# Reviewing an antibody Fv against a Pseudomonas CSD domain-containing protein

## The starting design

The starting design is an antibody Fv modelled on a CSD domain-containing protein from Pseudomonas. Residues are numbered sequentially along each chain, not by an antibody scheme.

Target: MSEAKVAKVKMFNTKLKAGFLDYEIDEDDVVLPSEAVGSLDLKNGDEVSFEVIKKGDKHHATNVKLK

Starting Fv: VH: QVQLVQSGAEVKKPGASVKVSCKASGFTFTEYLIHWVRQAPGQRLEWMGWIRAFDGETIYDAKFQGRVTITRDTSASTAYMELSSLRSEDTAVYYCARDNGVEPDNEVWGQGTLVTVSS VL: DIVMTQSPDSLAVSLGERATINCKSSQSLYDENFRKILLAWYQQKPGQPPKLLIYWASKRASGVPDRFSGSGSGTDFTLTISSLQAEDVAVYYCKQDNLKDTFGGGTKVEIK

Predicted starting complex, target first:
Amino acid sequence: MSEAKVAKVKMFNTKLKAGFLDYEIDEDDVVLPSEAVGSLDLKNGDEVSFEVIKKGDKHHATNVKLK
Amino acid sequence: QVQLVQSGAEVKKPGASVKVSCKASGFTFTEYLIHWVRQAPGQRLEWMGWIRAFDGETIYDAKFQGRVTITRDTSASTAYMELSSLRSEDTAVYYCARDNGVEPDNEVWGQGTLVTVSS
Amino acid sequence: DIVMTQSPDSLAVSLGERATINCKSSQSLYDENFRKILLAWYQQKPGQPPKLLIYWASKRASGVPDRFSGSGSGTDFTLTISSLQAEDVAVYYCKQDNLKDTFGGGTKVEIK
């Protein structure tokens, strides 16, 4: 299990319910996928706790909770 | 490898329905929207609607509202588009495409499915 | 719903010359939450699905030659092919992807 991290929502696409977190790994922002958002009502600047998994060449947030 | 594979060509009579499948492989299906887009011979592209795979929410173009139903089966990683009350002007190639929305460069299209509506 | 108006309907350009295609939306395509312009350009050749060329108005998709560029903001957008090649003969579409997607009417590009 990866250790929990905290960051703000950087960009959010409301159609997809997905976006990016202001947390950089390997020069890329962590992806906030729609599965991790679920029913959360997120907007830019919201602070979330999350864990990171690697999917291909990208890093995705999991276990996302609004702080 | 990432791909969308659509069901085979269909020939239908006016008034019938058609259901086209779009099977995903090589990626996590629930992270994407699936769009349906059609193109009649020699005509422009027409967007029909999308489904959000993780919760099944749909949005349709007004032109198709009431005749189109987009569904998915997450256990089969497959999206479906059903068009009812077919008419000859529904003759077209029907495409599915995945859309991450936050990484547009990851867009992938199915091969297309020809649906022919003739009496 | 957002209306997309594409011009011209067809365009004949000599090899090596500049091709310019315009697209107009009925409202701004800038998404304030996502902080991107939700406008894309596609190339389509006969018998093939569309191929993404440009997204977010100006970002070139992977593998797309640098002779293709997109520009514009607000409601007015342009696709430019700086030096037309034979393989660029195709129909080009703009698309907005706010909540619902809308394609422009297409522009057929031919060799003069």

All structures and binding outcomes here are computed, and none is measured.

The Fv gathers around the target's loop residue K15. Heavy-chain L33 and W50 lie against it, heavy-chain R52 hydrogen-bonds to its backbone, light-chain D97 and N98 bond to it through their own backbones, and light-chain D101 supplies a salt bridge.

Nearby, heavy-chain V102 covers target strand residues A18, G19 and F20, while light-chain N33 and F34 make backbone hydrogen bonds with target F12. On the other side, heavy-chain T30 and F54 meet the target's short helix at E35 and S34, respectively, and heavy-chain E31 pairs with target K55.

Each round makes one mutation in the current lead, initially this design.

## Round 1: light-chain L99W

Variant L99W is predicted to behave like the starting design, which remains the lead. The CDR-L3 leucine only grazes target K15, whereas tryptophan rests against both T14 and K15. However, light-chain N98 loses its hydrogen bond to target K15, and heavy-chain T30 loses its packing against target E35. The gains and losses may cancel.

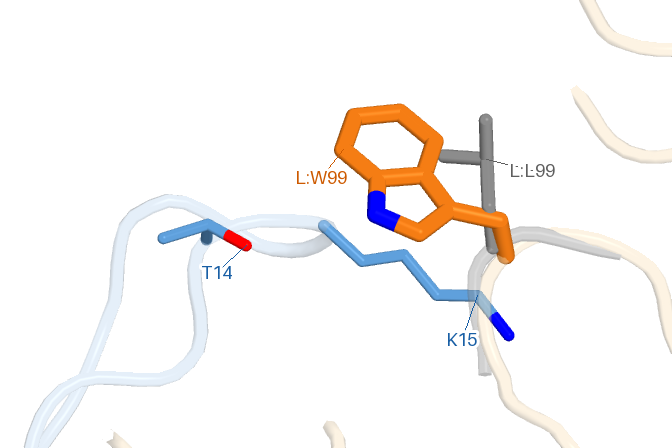
Light-chain L99W beside target T14 and K15, with the old side chain in gray, the new one in orange and target residues in blue. Each close-up shows one of several predicted models, with close polar atoms joined by dashes; the description keeps to bonds found in a majority of the models.

## Round 2: heavy-chain V102I

Modelling suggests that with V102I the Fv gains affinity, and this becomes the current lead. In CDR-H3, valine touches target A18, G19 and F20, while isoleucine touches L16, A18 and F20. Its extra carbon plausibly fills this nonpolar patch better. Elsewhere, light-chain N33 gains a hydrogen bond to the backbone of target N44, and heavy-chain E31 no longer sits close to the like charge of target E35.

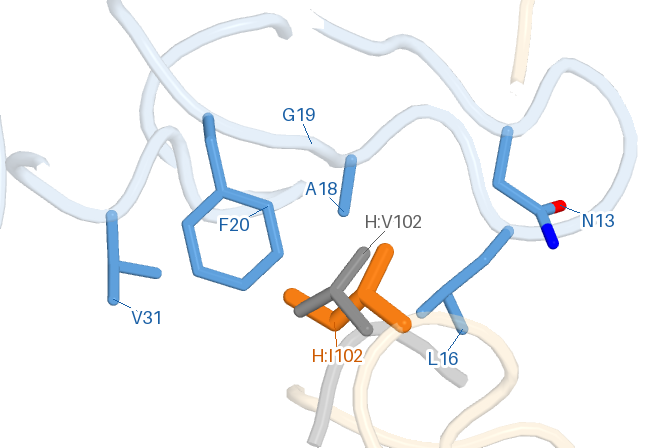
Heavy-chain V102I with target L16, A18, G19 and F20.

## Round 3: heavy-chain G101N

G101N appears neutral in the predictions and is not kept. The CDR-H3 glycine brushes target N13 and L16, and asparagine settles against N13 alone. Firmer contact with that polar residue, without a new hydrogen bond, seems to add little.

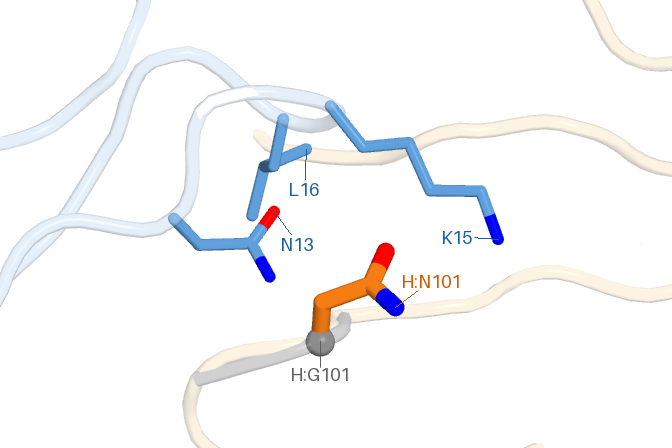
Heavy-chain G101N near target N13, K15 and L16.

## Round 4: heavy-chain I102D

Variant I102D is predicted to be a weaker binder, so isoleucine stays. Aspartate keeps the contact with target F20 but gives up L16 and A18, and light-chain F34 loses its packing against target F12. A carboxylate is costly to strip of water, and this nonpolar patch probably offers nothing in return.

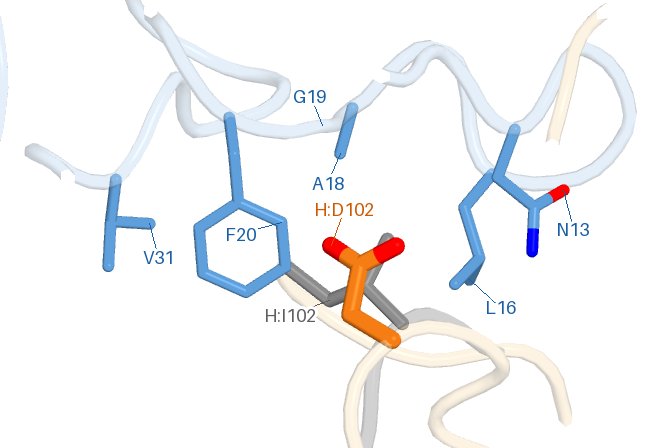
Heavy-chain I102D with target L16, A18, G19 and F20.

## Round 5: heavy-chain E103F

With E103F, the modelled Fv gains affinity and becomes the current lead. The CDR-H3 glutamate forms a salt bridge with target K58. Phenylalanine gives that up and lies against target F20, V31 and K58, extending the nonpolar contact made by heavy-chain I102. Burying this surface is likely worth more than an ion pair that has to compete with water.

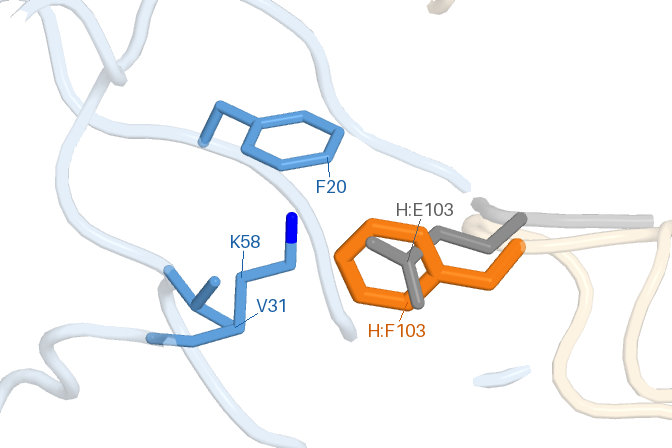
Heavy-chain E103F with target F20, V31 and K58.

## Round 6: light-chain F34L

F34L appears to leave predicted binding unchanged and is set aside. Leucine preserves the CDR-L1 contacts with target M11, F12 and N13 but falls short of F20, and light-chain N33 loses a backbone hydrogen bond to target N44. The ring seems dispensable, perhaps because CDR-H3 already covers target F20.

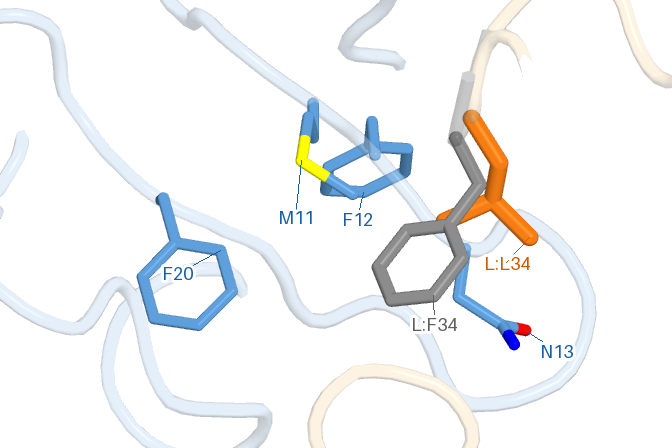
Light-chain F34L with target M11, F12, N13 and F20.

## Round 7: heavy-chain W50Q

Variant W50Q is modelled as equivalent to the current lead, which stands. In CDR-H2, tryptophan's packing against target K15 gives way to a hydrogen bond from glutamine. Light-chain R35 and L99 gain hydrogen bonds to target N44 and K15, respectively, while light-chain N33 and N98 lose theirs to the same residues. Lysine has a hydrocarbon stem and a charged tip, which may explain why either partner serves.

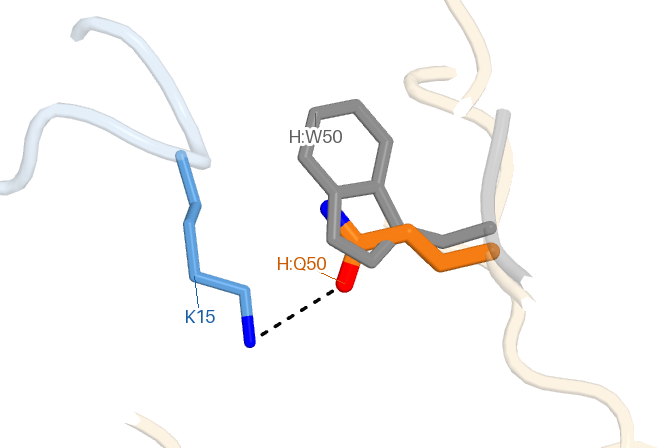
Heavy-chain W50Q beside target K15.

## Round 8: heavy-chain L33K

Modelling suggests that with L33K the Fv loses a great deal of affinity, so the mutation is dropped. The CDR-H1 leucine lies against target K15 and L16. Lysine still touches L16 but brings a positive charge close to K15, and light-chain K36 loses contact with target M11. Repulsion and lost nonpolar packing around the central lysine probably both contribute.

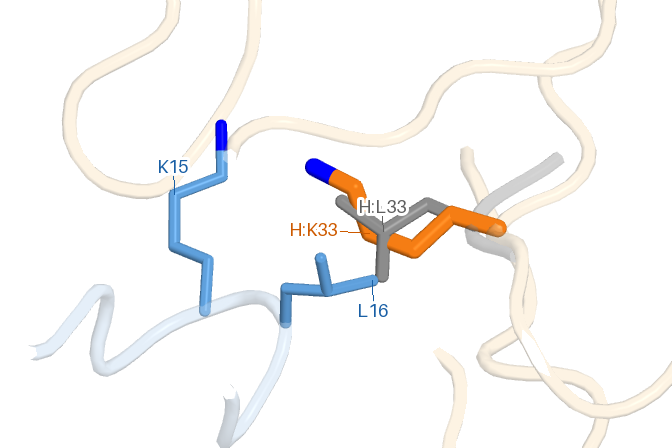
Heavy-chain L33K with target K15 and L16.

## Round 9: light-chain K36T

K36T is computed to be neutral, and the lead is unchanged. The CDR-L1 lysine rests on target M11, which the shorter threonine scarcely reaches. That contact appears to contribute little.

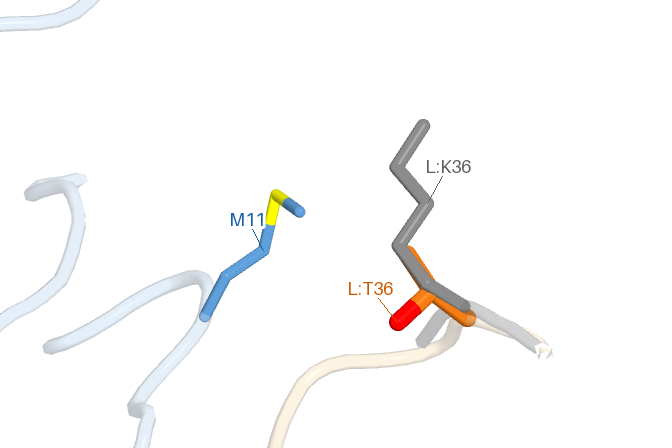
Light-chain K36T beside target M11.

## Round 10: heavy-chain W50Y

Variant W50Y is expected to bind as well as the current lead and is not adopted. Tyrosine lies against target K15 just as tryptophan does. Together with the glutamine result, this suggests the position does not need a large indole ring.

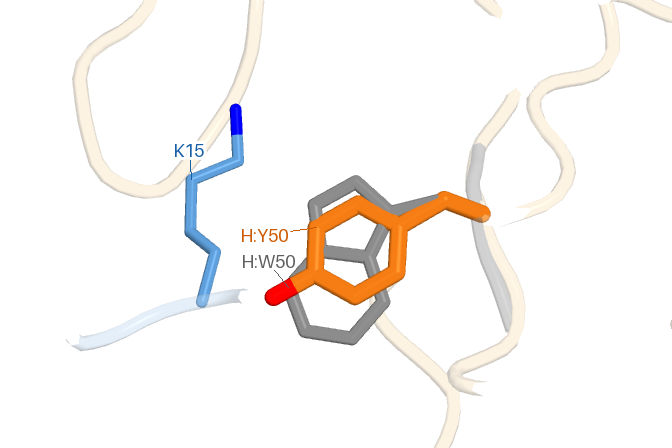
Heavy-chain W50Y beside target K15.

## Round 11: heavy-chain G101P

With G101P, predicted affinity rises, and the variant becomes the current lead. Proline turns glycine's glancing contacts with target N13 and L16 into close packing. Light-chain N33 also gains contact with target K43, while heavy-chain F54 leaves target G38. Unlike the neutral asparagine, proline engages target L16 and restricts the CDR-H3 backbone, and either feature could account for the gain.

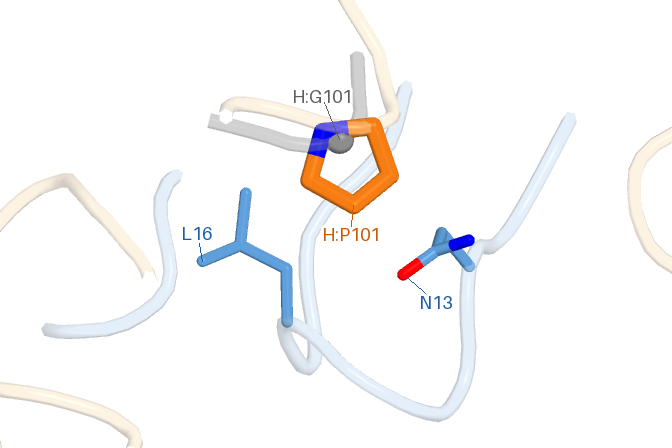
Heavy-chain G101P with target N13 and L16.

## Round 12: heavy-chain F103E

F103E appears to compromise predicted binding, so phenylalanine stays. The reversion restores the salt bridge with target K58 but gives up the packing against F20 and V31, and heavy-chain E31 again approaches the like charge of target E35. The preference for the ring therefore holds with heavy-chain P101 in place.

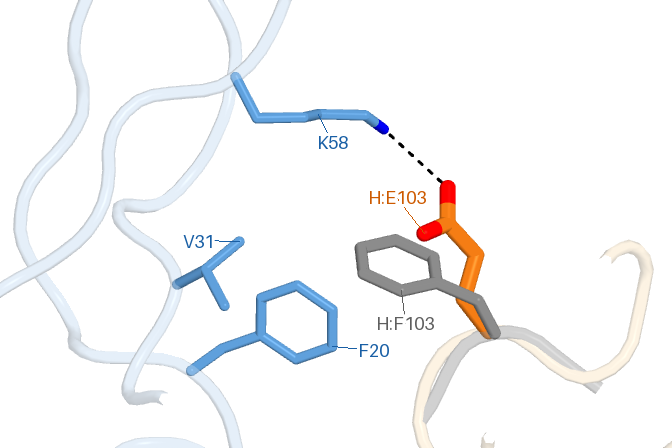
Heavy-chain F103E with target F20, V31 and K58.

## Round 13: heavy-chain T28S

Variant T28S is predicted to match the current lead and is not retained. The CDR-H1 threonine only skims target K55, and serine makes no lasting contact. So marginal a position probably has little to lose.

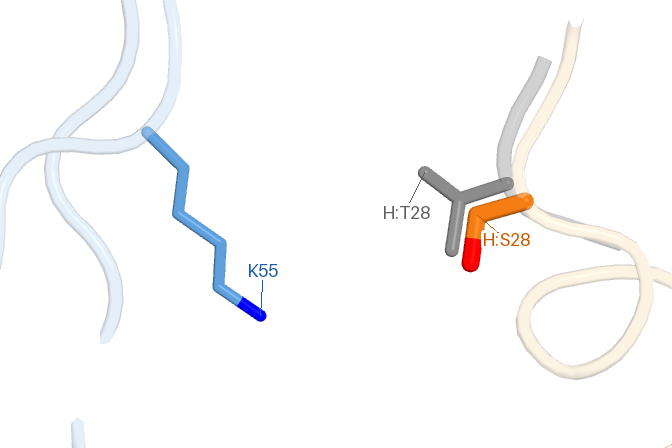
Heavy-chain T28S near target K55.

## Round 14: light-chain D97K

Modelling suggests that with D97K the Fv retains its affinity, and the lead stands. Both residues hydrogen-bond to target K15 through the CDR-L3 backbone, which likely explains why a charge reversal is tolerated here. Meanwhile, heavy-chain F54 trades target K17 and S34 for E35.

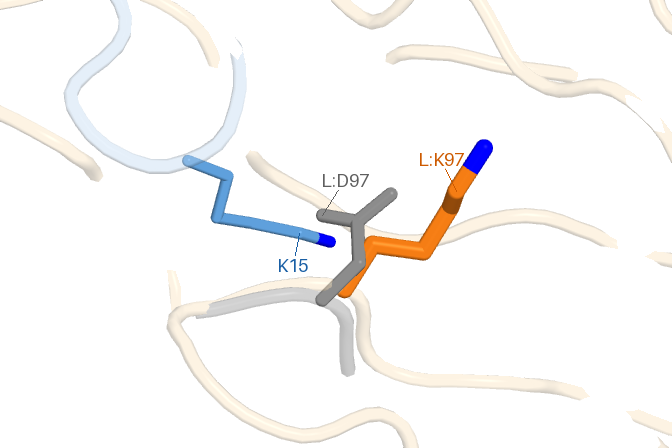
Light-chain D97K beside target K15.

## Round 15: heavy-chain F54K

F54K appears neutral in the model and is not carried forward. The CDR-H2 phenylalanine touches target K17 and S34, whereas lysine lies against E35 without forming a salt bridge. The ring's contacts already vary between rounds, suggesting that it is only loosely seated.

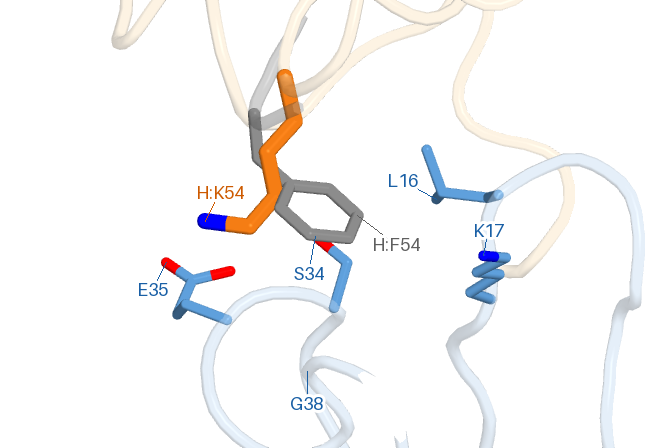
Heavy-chain F54K with target K17, S34 and E35.

## Round 16: light-chain K59T

Variant K59T is computed to be on a par with the current lead, which is kept. Neither side chain at this CDR-L2 position holds a contact with the target, consistent with the lack of effect.

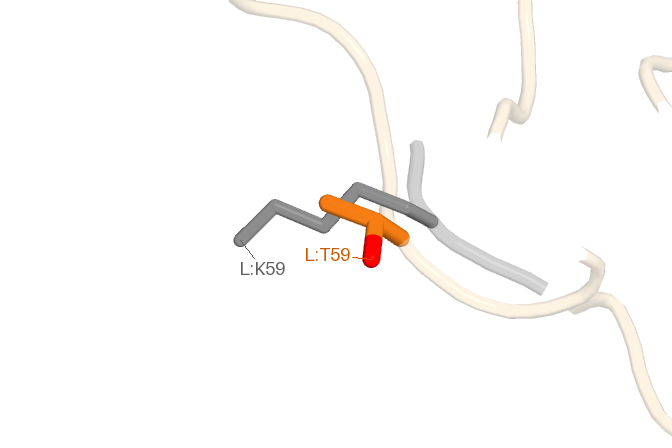
Light-chain K59T, with no target residue close enough to be drawn.

## Round 17: heavy-chain D99A

With D99A, modelled affinity holds level, and the lead does not change. The CDR-H3 aspartate is only just in touch with target K15, and alanine has no stable contact. Heavy-chain F54 swaps target K17 for E35. Although close to a lysine, this acid forms no salt bridge with it, which may be why it is expendable.

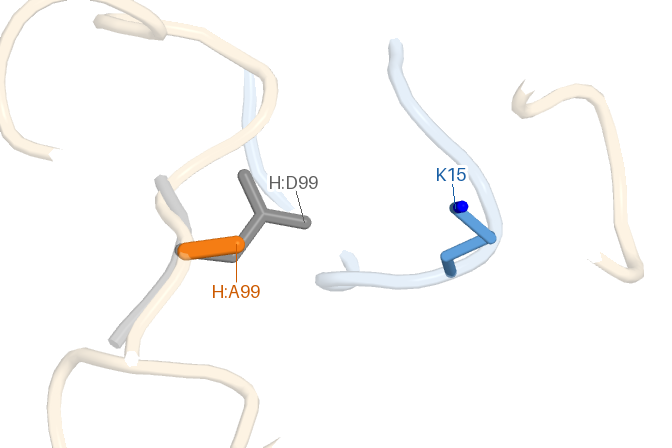
Heavy-chain D99A near target K15.

## Round 18: light-chain N98Q

N98Q appears to make no difference to predicted binding and is left out. The CDR-L3 asparagine hydrogen-bonds through its backbone to target K15, while glutamine makes only fleeting contact. The same bond disappears in rounds 1 and 7 without a net penalty, so it is probably minor.

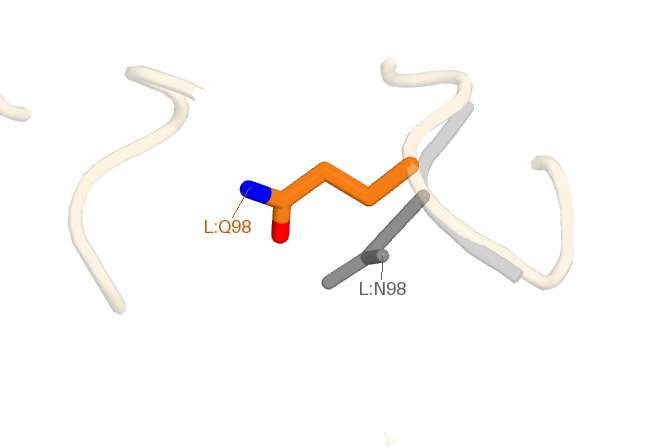
Light-chain N98Q, with no target residue close enough to be drawn.

## The resulting design

The best design overall is the round 11 lead, carrying heavy-chain G101P, V102I and E103F. It is predicted to bind far better than the starting Fv, and its interface is modelled with confidence.

Final Fv: VH: QVQLVQSGAEVKKPGASVKVSCKASGFTFTEYLIHWVRQAPGQRLEWMGWIRAFDGETIYDAKFQGRVTITRDTSASTAYMELSSLRSEDTAVYYCARDNPIFPDNEVWGQGTLVTVSS VL: DIVMTQSPDSLAVSLGERATINCKSSQSLYDENFRKILLAWYQQKPGQPPKLLIYWASKRASGVPDRFSGSGSGTDFTLTISSLQAEDVAVYYCKQDNLKDTFGGGTKVEIK

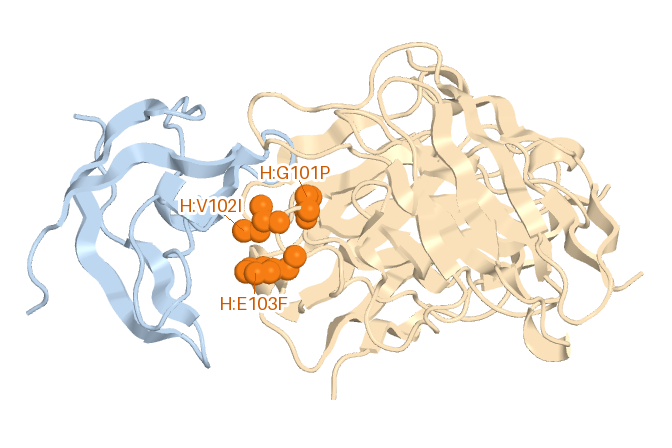
The whole final complex, with the target in pale blue, the Fv in pale orange and the side chains that differ from the start as orange spheres.

## What this target wants from a binder

The predictions favor a nonpolar CDR-H3 tip over the target surface formed by N13, L16, A18, G19, F20 and V31. Heavy-chain 101 does best with proline, 102 with isoleucine and 103 with phenylalanine. Acidic residues at 102 or 103 are disfavored, even when the one at 103 pairs with target K58.

The models also favor keeping leucine at heavy-chain 33, against target K15 and L16. Lysine there causes the largest predicted loss and should be avoided. Charge near target K15 is not uniformly harmful, since light-chain 97, which binds through its backbone, accepts lysine.

The light-chain D101 salt bridge to target K15, the heavy-chain E31 salt bridge to target K55, and the hydrogen bonds from heavy-chain T30 and R52 and light-chain N33 appear in both the starting and final models. They are sensible to preserve, though no mutation tests them directly.

Elsewhere the predictions are permissive. Heavy-chain 50 accepts tryptophan, tyrosine or glutamine, and light-chain 34 accepts phenylalanine or leucine. The mutations tried at heavy-chain 28, 54 and 99 and light-chain 36, 59, 98 and 99 are all neutral. What the predictions reward is close nonpolar packing around target L16 and F20, with no positive side chain crowding target K15.